A nanobody for an Mrr domain protein of Atopobium minutum

The chemical problem at this site is that greasy and charged groups lie side by side. Leucines, valines and isoleucines share the surface with acidic side chains and an arginine, so a binder must cover the nonpolar parts without leaving a charge buried and unpaired. Our target is a type IV restriction endonuclease Mrr domain-containing protein from Atopobium minutum, possibly just one domain of it, and our binder is a nanobody. Every structure and binding effect here comes from calculation, with nothing measured.

The target sequence: MSRQRAKGTRFETAIVRWLCSRTNNDGSTIYRKALSGMRDTGDIHIEAHGMIGIIEAKDHKQVAHALVERWQGQTIAERNNAHAEFGLLVIHTAGCGATEKSPTFGRNVVRMTLRDLSRISSAVIRIDGHEDSLWVQITLDDLLTLLED

The starting nanobody: QVQLQESGGGLVQAGGSLRLSCAASGNTSGIFPMGWYRQAPGKERELVASIDVDGFTNYADSVKGRFTISRDNAKNTVYLQMNSLKPEDTAVYYCAAVEIRPPGSGGLKIVVYFYWGQGTQVTVSS

Numbering runs sequentially along each chain and follows no antibody scheme. In the starting model, the binder's CDR2 meets target His65, Val68 and Arg111, while CDR3 spreads over target Leu114, Leu117, Ile138 and the helix carrying Leu146. Each variant changes the binder and is compared with the parent sequence, the best design up to that point.

Variant 1. Changing Pro33 to Tyr in CDR1 reduces predicted binding. The proline rests against target Val136, and with tyrosine the calculation finds no reliable binding arrangement. The aromatic ring may be too large for this spot.

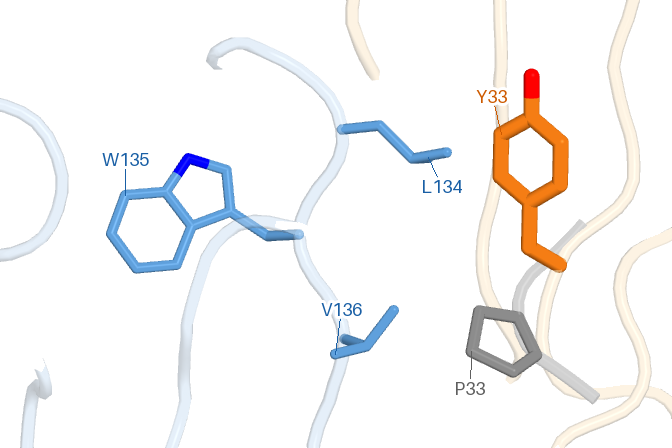
Pro33 to Tyr beside target Leu134, Trp135 and Val136, with the old side chain gray, the new one orange and target residues blue. Here and below, any dashes link polar atoms that lie close in one sampled model; the text counts only contacts that most of the models share.

Variant 2. Phe114 to Leu, in CDR3, is favored by the calculation. The new leucine keeps the phenylalanine's contact with the target's own Leu114 and also reaches target Arg126 and Ile127. Binder Val98 trades target Leu114 for Val136, and binder Lys109 forms a salt bridge with target Asp149. A smaller, flexible hydrophobe perhaps settles in more easily. This becomes the parent sequence.

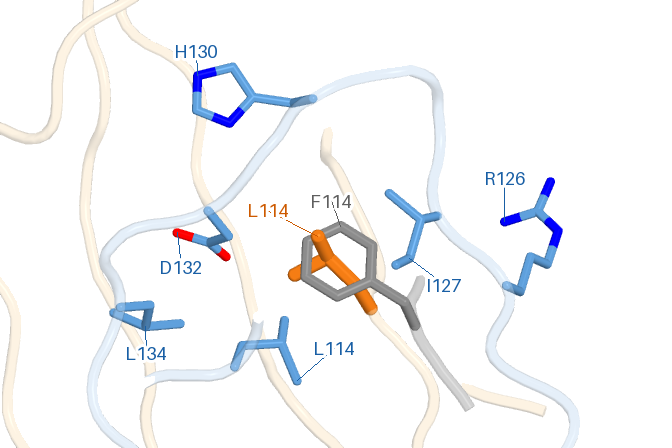
Binder Phe114 to Leu, with target Leu114, Arg126 and Ile127.

Variant 3. With Ser50 to Asp, Ile110 to Gly and Tyr115 to Asn together, predicted binding is sharply reduced. No dependable model of the complex emerges. Ile110 covers target Ile138, Asp142 and Leu146 in the parent, Ser50 grazes target Leu134, and Tyr115 has no lasting contact. Either lost packing or a charge beside a leucine could be responsible.

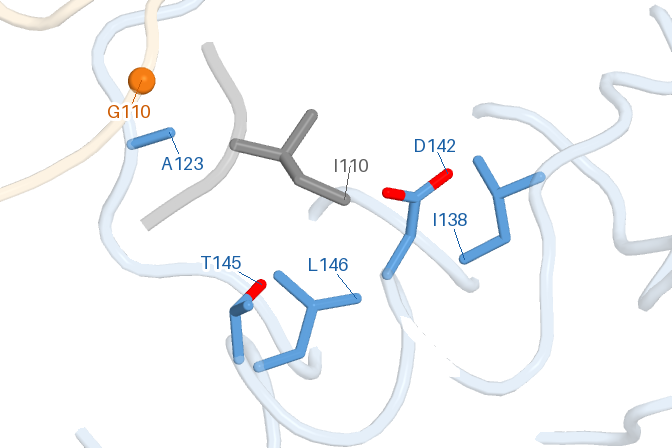
Ile110 to Gly, laid onto the parent's pose, with target Ile138, Asp142 and Leu146.

Variant 4. Pro33 to Val is predicted to be beneficial. Valine retains target Leu134 and gives up Val136, while its neighbor, binder Phe32, now lies against target Val136 and Gln137. Taken with the tyrosine result, this suggests that position 33 suits a compact hydrophobe. We carry the valine forward.

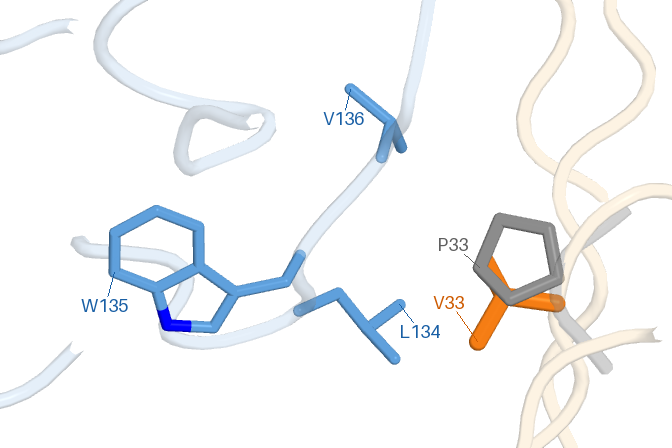
Pro33 to Val, next to target Leu134, Trp135 and Val136.

Variant 5. For Thr57 to Pro, in CDR2, the predicted effect is negative. A faint contact with target Glu69 gives way to an equally faint one with His65. That explains little, though proline may constrain the backbone unfavorably.

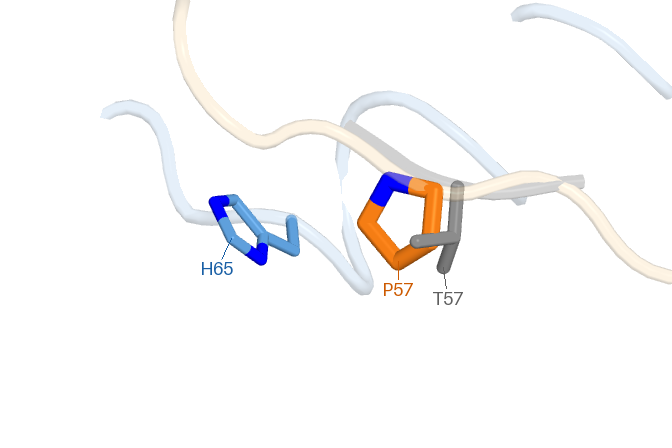
Thr57 to Pro, near target His65.

Variant 6. The combination of Asp54 to Ile, Lys109 to Arg and Leu114 to Ile is disfavored by the calculation. Position 54 loses its backbone hydrogen bond to target His65. Arginine preserves the lysine's bonds to target Ser122 and Asp149, and Ile114 still meets target Leu114, but binder Val98 and Val112 lose hydrophobic contacts. We cannot assign the loss to one change.

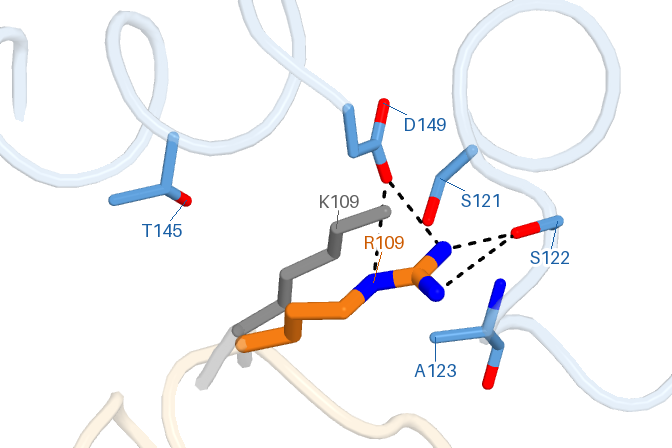
Lys109 to Arg, with target Ser122, Ala123 and Asp149.

Variant 7. Phe32 to Lys, Leu108 to Gly and Val111 to Thr together improve predicted binding. Oddly, position 32 lets go of target Val136 and Gln137, and position 111 leaves target Ile125, while Gly108 only skims target Thr145. The gain may lie nearby: binder Lys109 swaps its salt bridge for a hydrogen bond to the backbone of target Glu148, and the backbone of binder Ile110 bonds to target Thr145. All three changes enter the parent sequence, with the credit unresolved.

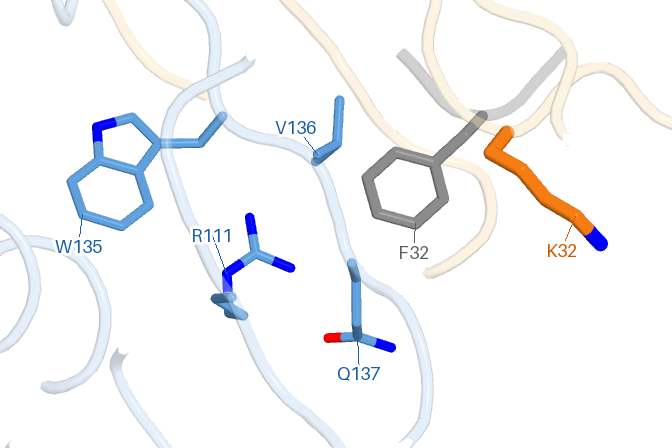
Phe32 to Lys, alongside target Val136 and Gln137.

Variant 8. Ile110 to Ser is predicted to be strongly deleterious. Serine still touches target Leu146 but abandons Ile138 and Asp142, and its backbone bonds to target Ser122 in place of Thr145. The nanobody shifts, and binder Lys64 loses a salt bridge to target Glu69. In this parent, the isoleucine appears to anchor the loop.

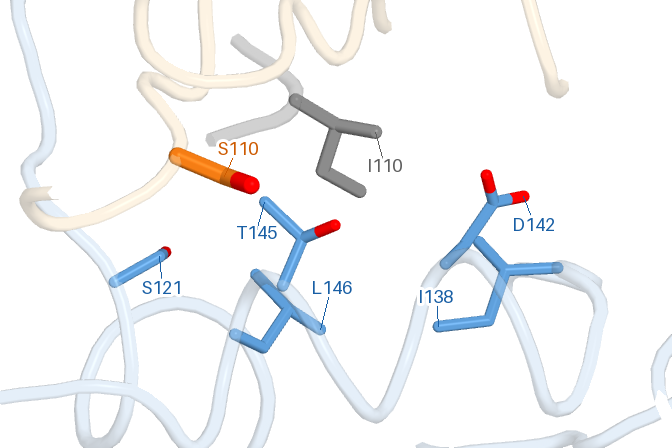
Ile110 to Ser, with target Ile138, Asp142, Thr145 and Leu146.

Variant 9. When Pro103 changes to Arg in CDR3, predicted binding is reduced. Arginine lies more fully against target Thr145 but gains no salt bridge. Meanwhile binder Lys109 loses target Thr145 and Glu148, and binder Ile110 loses target Ile138, so the newcomer seems to unsettle the loop.

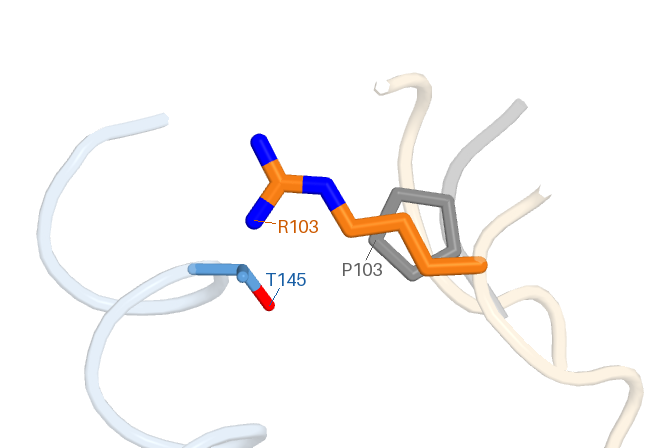
Pro103 to Arg, beside target Thr145.

Variant 10. The calculation disfavors Ile100 to Phe, also in CDR3. The ring engages target Val136 and Ile138, where isoleucine only brushes Gln137 and Ile138. However, binder Val98 and Ile110 lose their contacts with Val136 and Ile138, respectively. The ring apparently takes surface that its neighbors already cover.

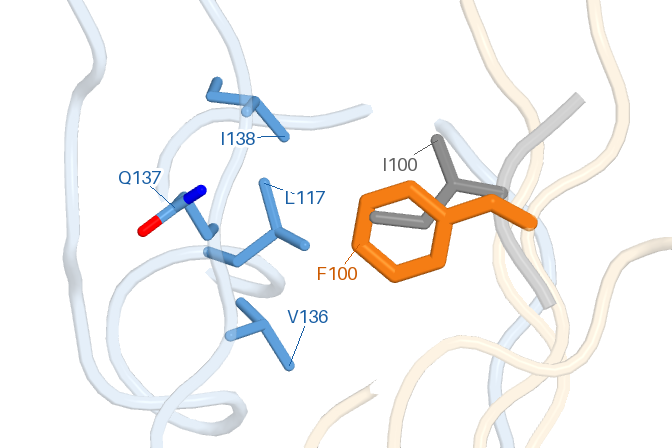
Ile100 to Phe, with target Leu117, Val136, Gln137 and Ile138.

Variant 11. Ser105 to Gly has a negative predicted effect. Neither residue holds a contact with the target, so the interface offers no explanation. Extra flexibility in CDR3 is one possible cost.

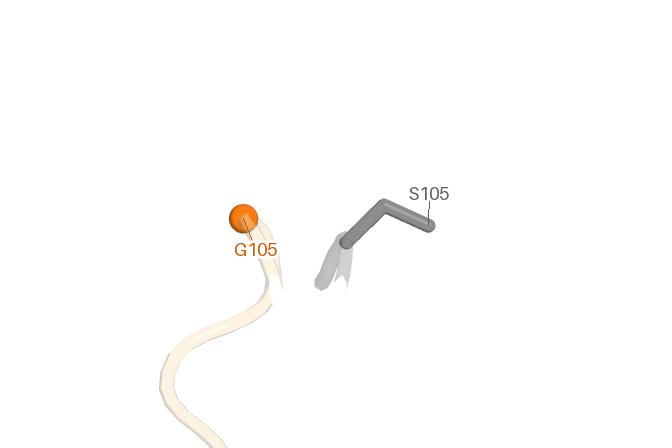
Ser105 to Gly, with no target residue near enough to be drawn.

Variant 12. Val53 to Thr, Gly108 to Glu and Ile110 to Ser leave predicted binding essentially unchanged. Position 53 stays off the target, and Glu108 lightly touches target Asp149. Ser110 gives up the isoleucine's packing, but its backbone bonds to Asp149, and binder Ile100 gains target Leu117. The cost of serine evidently depends on its surroundings. The parent sequence stays as it is.

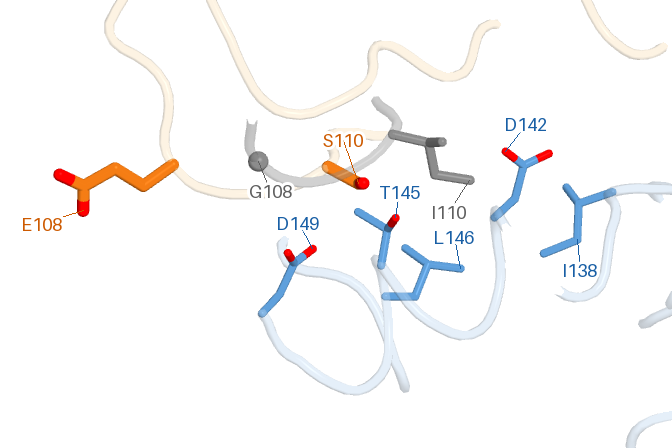
Ile110 to Ser and Gly108 to Glu, with target Thr145, Leu146 and Asp149.

Variant 13. Ser50 to Trp, in CDR2, greatly reduces predicted binding. Tryptophan presses on target Leu134, which serine hardly reaches, and other CDR2 residues gain contacts. Yet binder Val98 loses target Val136, the Leu114 residues of binder and target separate, and binder Lys64 loses target Glu69. The bulky ring may wedge the surfaces apart.

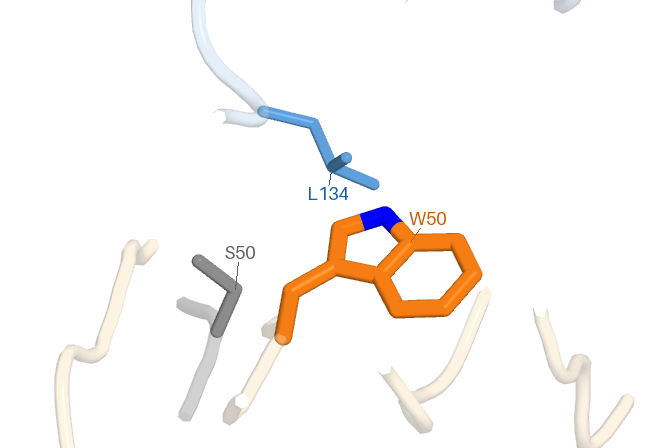
Ser50 to Trp, against target Leu134.

Variant 14. Ile100 to Phe, Pro103 to Arg and Ile110 to Ser, made together, are favored by the calculation. Phe100 now covers target Ile138, Asp142 and Leu146, the patch previously held by Ile110. Ser110 hydrogen bonds to target Thr145 and, through its backbone, to Asp149, while Arg103 forms salt bridges with target Glu148 and Asp149. Each change alone is disfavored in this same parent. Plausibly, serine makes room for the ring, the ring replaces the lost packing, and the rearranged loop brings arginine to the acids. This is the new parent sequence.

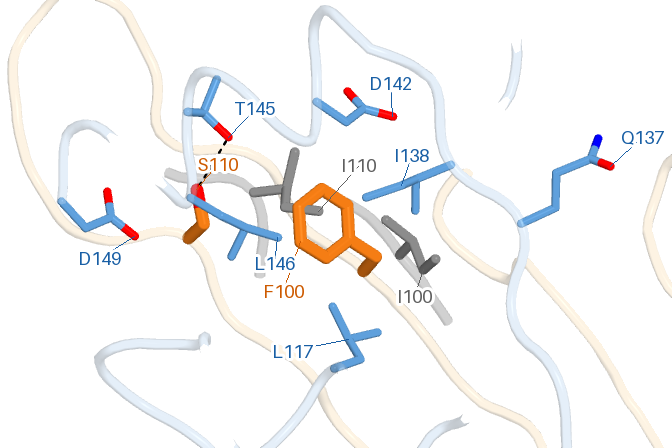
Ile110 to Ser and Ile100 to Phe, with target Ile138, Asp142, Thr145, Leu146 and Asp149.

Variant 15. Ser50 to Val, Gly55 to Ser and Phe100 to Trp are jointly predicted to be deleterious. Val50 still just grazes target Leu134, and position 55 loses its backbone hydrogen bond to target His65. Trp100 gains target Leu117 and Thr145 but leaves Ile138, and binder Arg103 parts from target Asp149. Any of these losses could contribute.

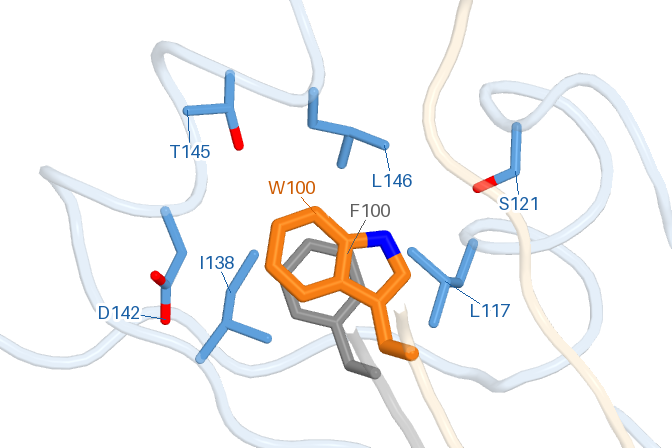
Phe100 to Trp, with target Leu117, Ile138, Asp142, Thr145 and Leu146.

Variant 16. For Asp52 to Trp, in CDR2, the predicted effect is strongly negative. The aspartate forms a salt bridge with target Arg111, and the variant yields no trustworthy placement of the nanobody. Lost charge pairing and added bulk probably both matter.

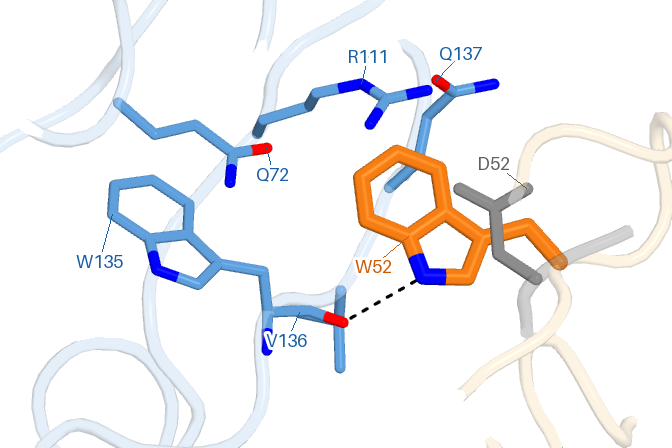
Asp52 to Trp, near target Gln72, Arg111 and Gln137.

Variant 17. With Ser110 to Val, predicted binding is heavily reduced. The hydrogen bonds to target Thr145 and Asp149 disappear, as does the contact with Leu146, leaving valine a slight touch on target Ala123. Binder Phe100 also loses target Asp142. With the ring occupying the hydrophobic patch, position 110 seems to need a small polar residue.

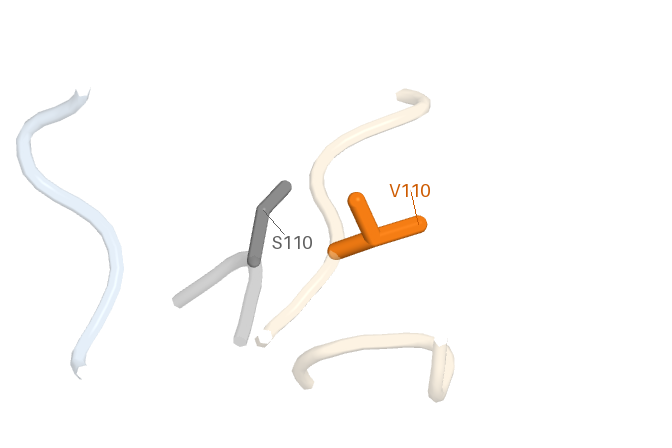
Ser110 to Val, with the old binder laid onto the new pose and no target residue close enough to draw.

The best design overall is variant 14. Its predicted binding is far better than that of the starting nanobody, and its interface is modelled with confidence. It carries Phe32 to Lys, Pro33 to Val, Ile100 to Phe, Pro103 to Arg, Leu108 to Gly, Ile110 to Ser, Val111 to Thr and Phe114 to Leu.

The final sequence: QVQLQESGGGLVQAGGSLRLSCAASGNTSGIKVMGWYRQAPGKERELVASIDVDGFTNYADSVKGRFTISRDNAKNTVYLQMNSLKPEDTAVYYCAAVEFRPRGSGGGKSTVYLYWGQGTQVTVSS

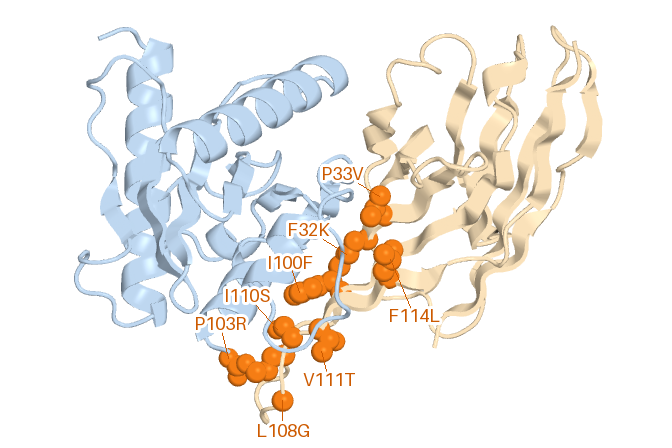
The whole final complex, with the target pale blue, the binder pale orange and side chains that differ from the start as orange spheres.

So what does this target want? The predictions favor moderately sized hydrophobes along its nonpolar surface: binder Val33 on target Leu134, and binder Leu114 on target Leu114. Binder Leu47, Phe56, Val98, Val112 and Tyr113 also pack in the model, although no variant tests them. The patch at target Ile138 and Leu146 appears to want one substantial hydrophobe, either binder Ile110 or, better, binder Phe100 accompanied by Ser110 and Arg103.

At the polar edges, the predictions favor complementary partners: binder Asp52 for target Arg111, binder Ser110 for target Thr145 and, in the rearranged loop, binder Arg103 for target Glu148 and Asp149. The best design also keeps binder Asp54 and Gly55, bonded to target Gln137 and His65.

The calculations argue against large aromatics at binder positions 33, 50 and 52, proline at 57, glycine at 105, and valine at 110 alongside Phe100. They also suggest judging positions 100, 103 and 110 as a unit, because changes disfavored separately can be favored together.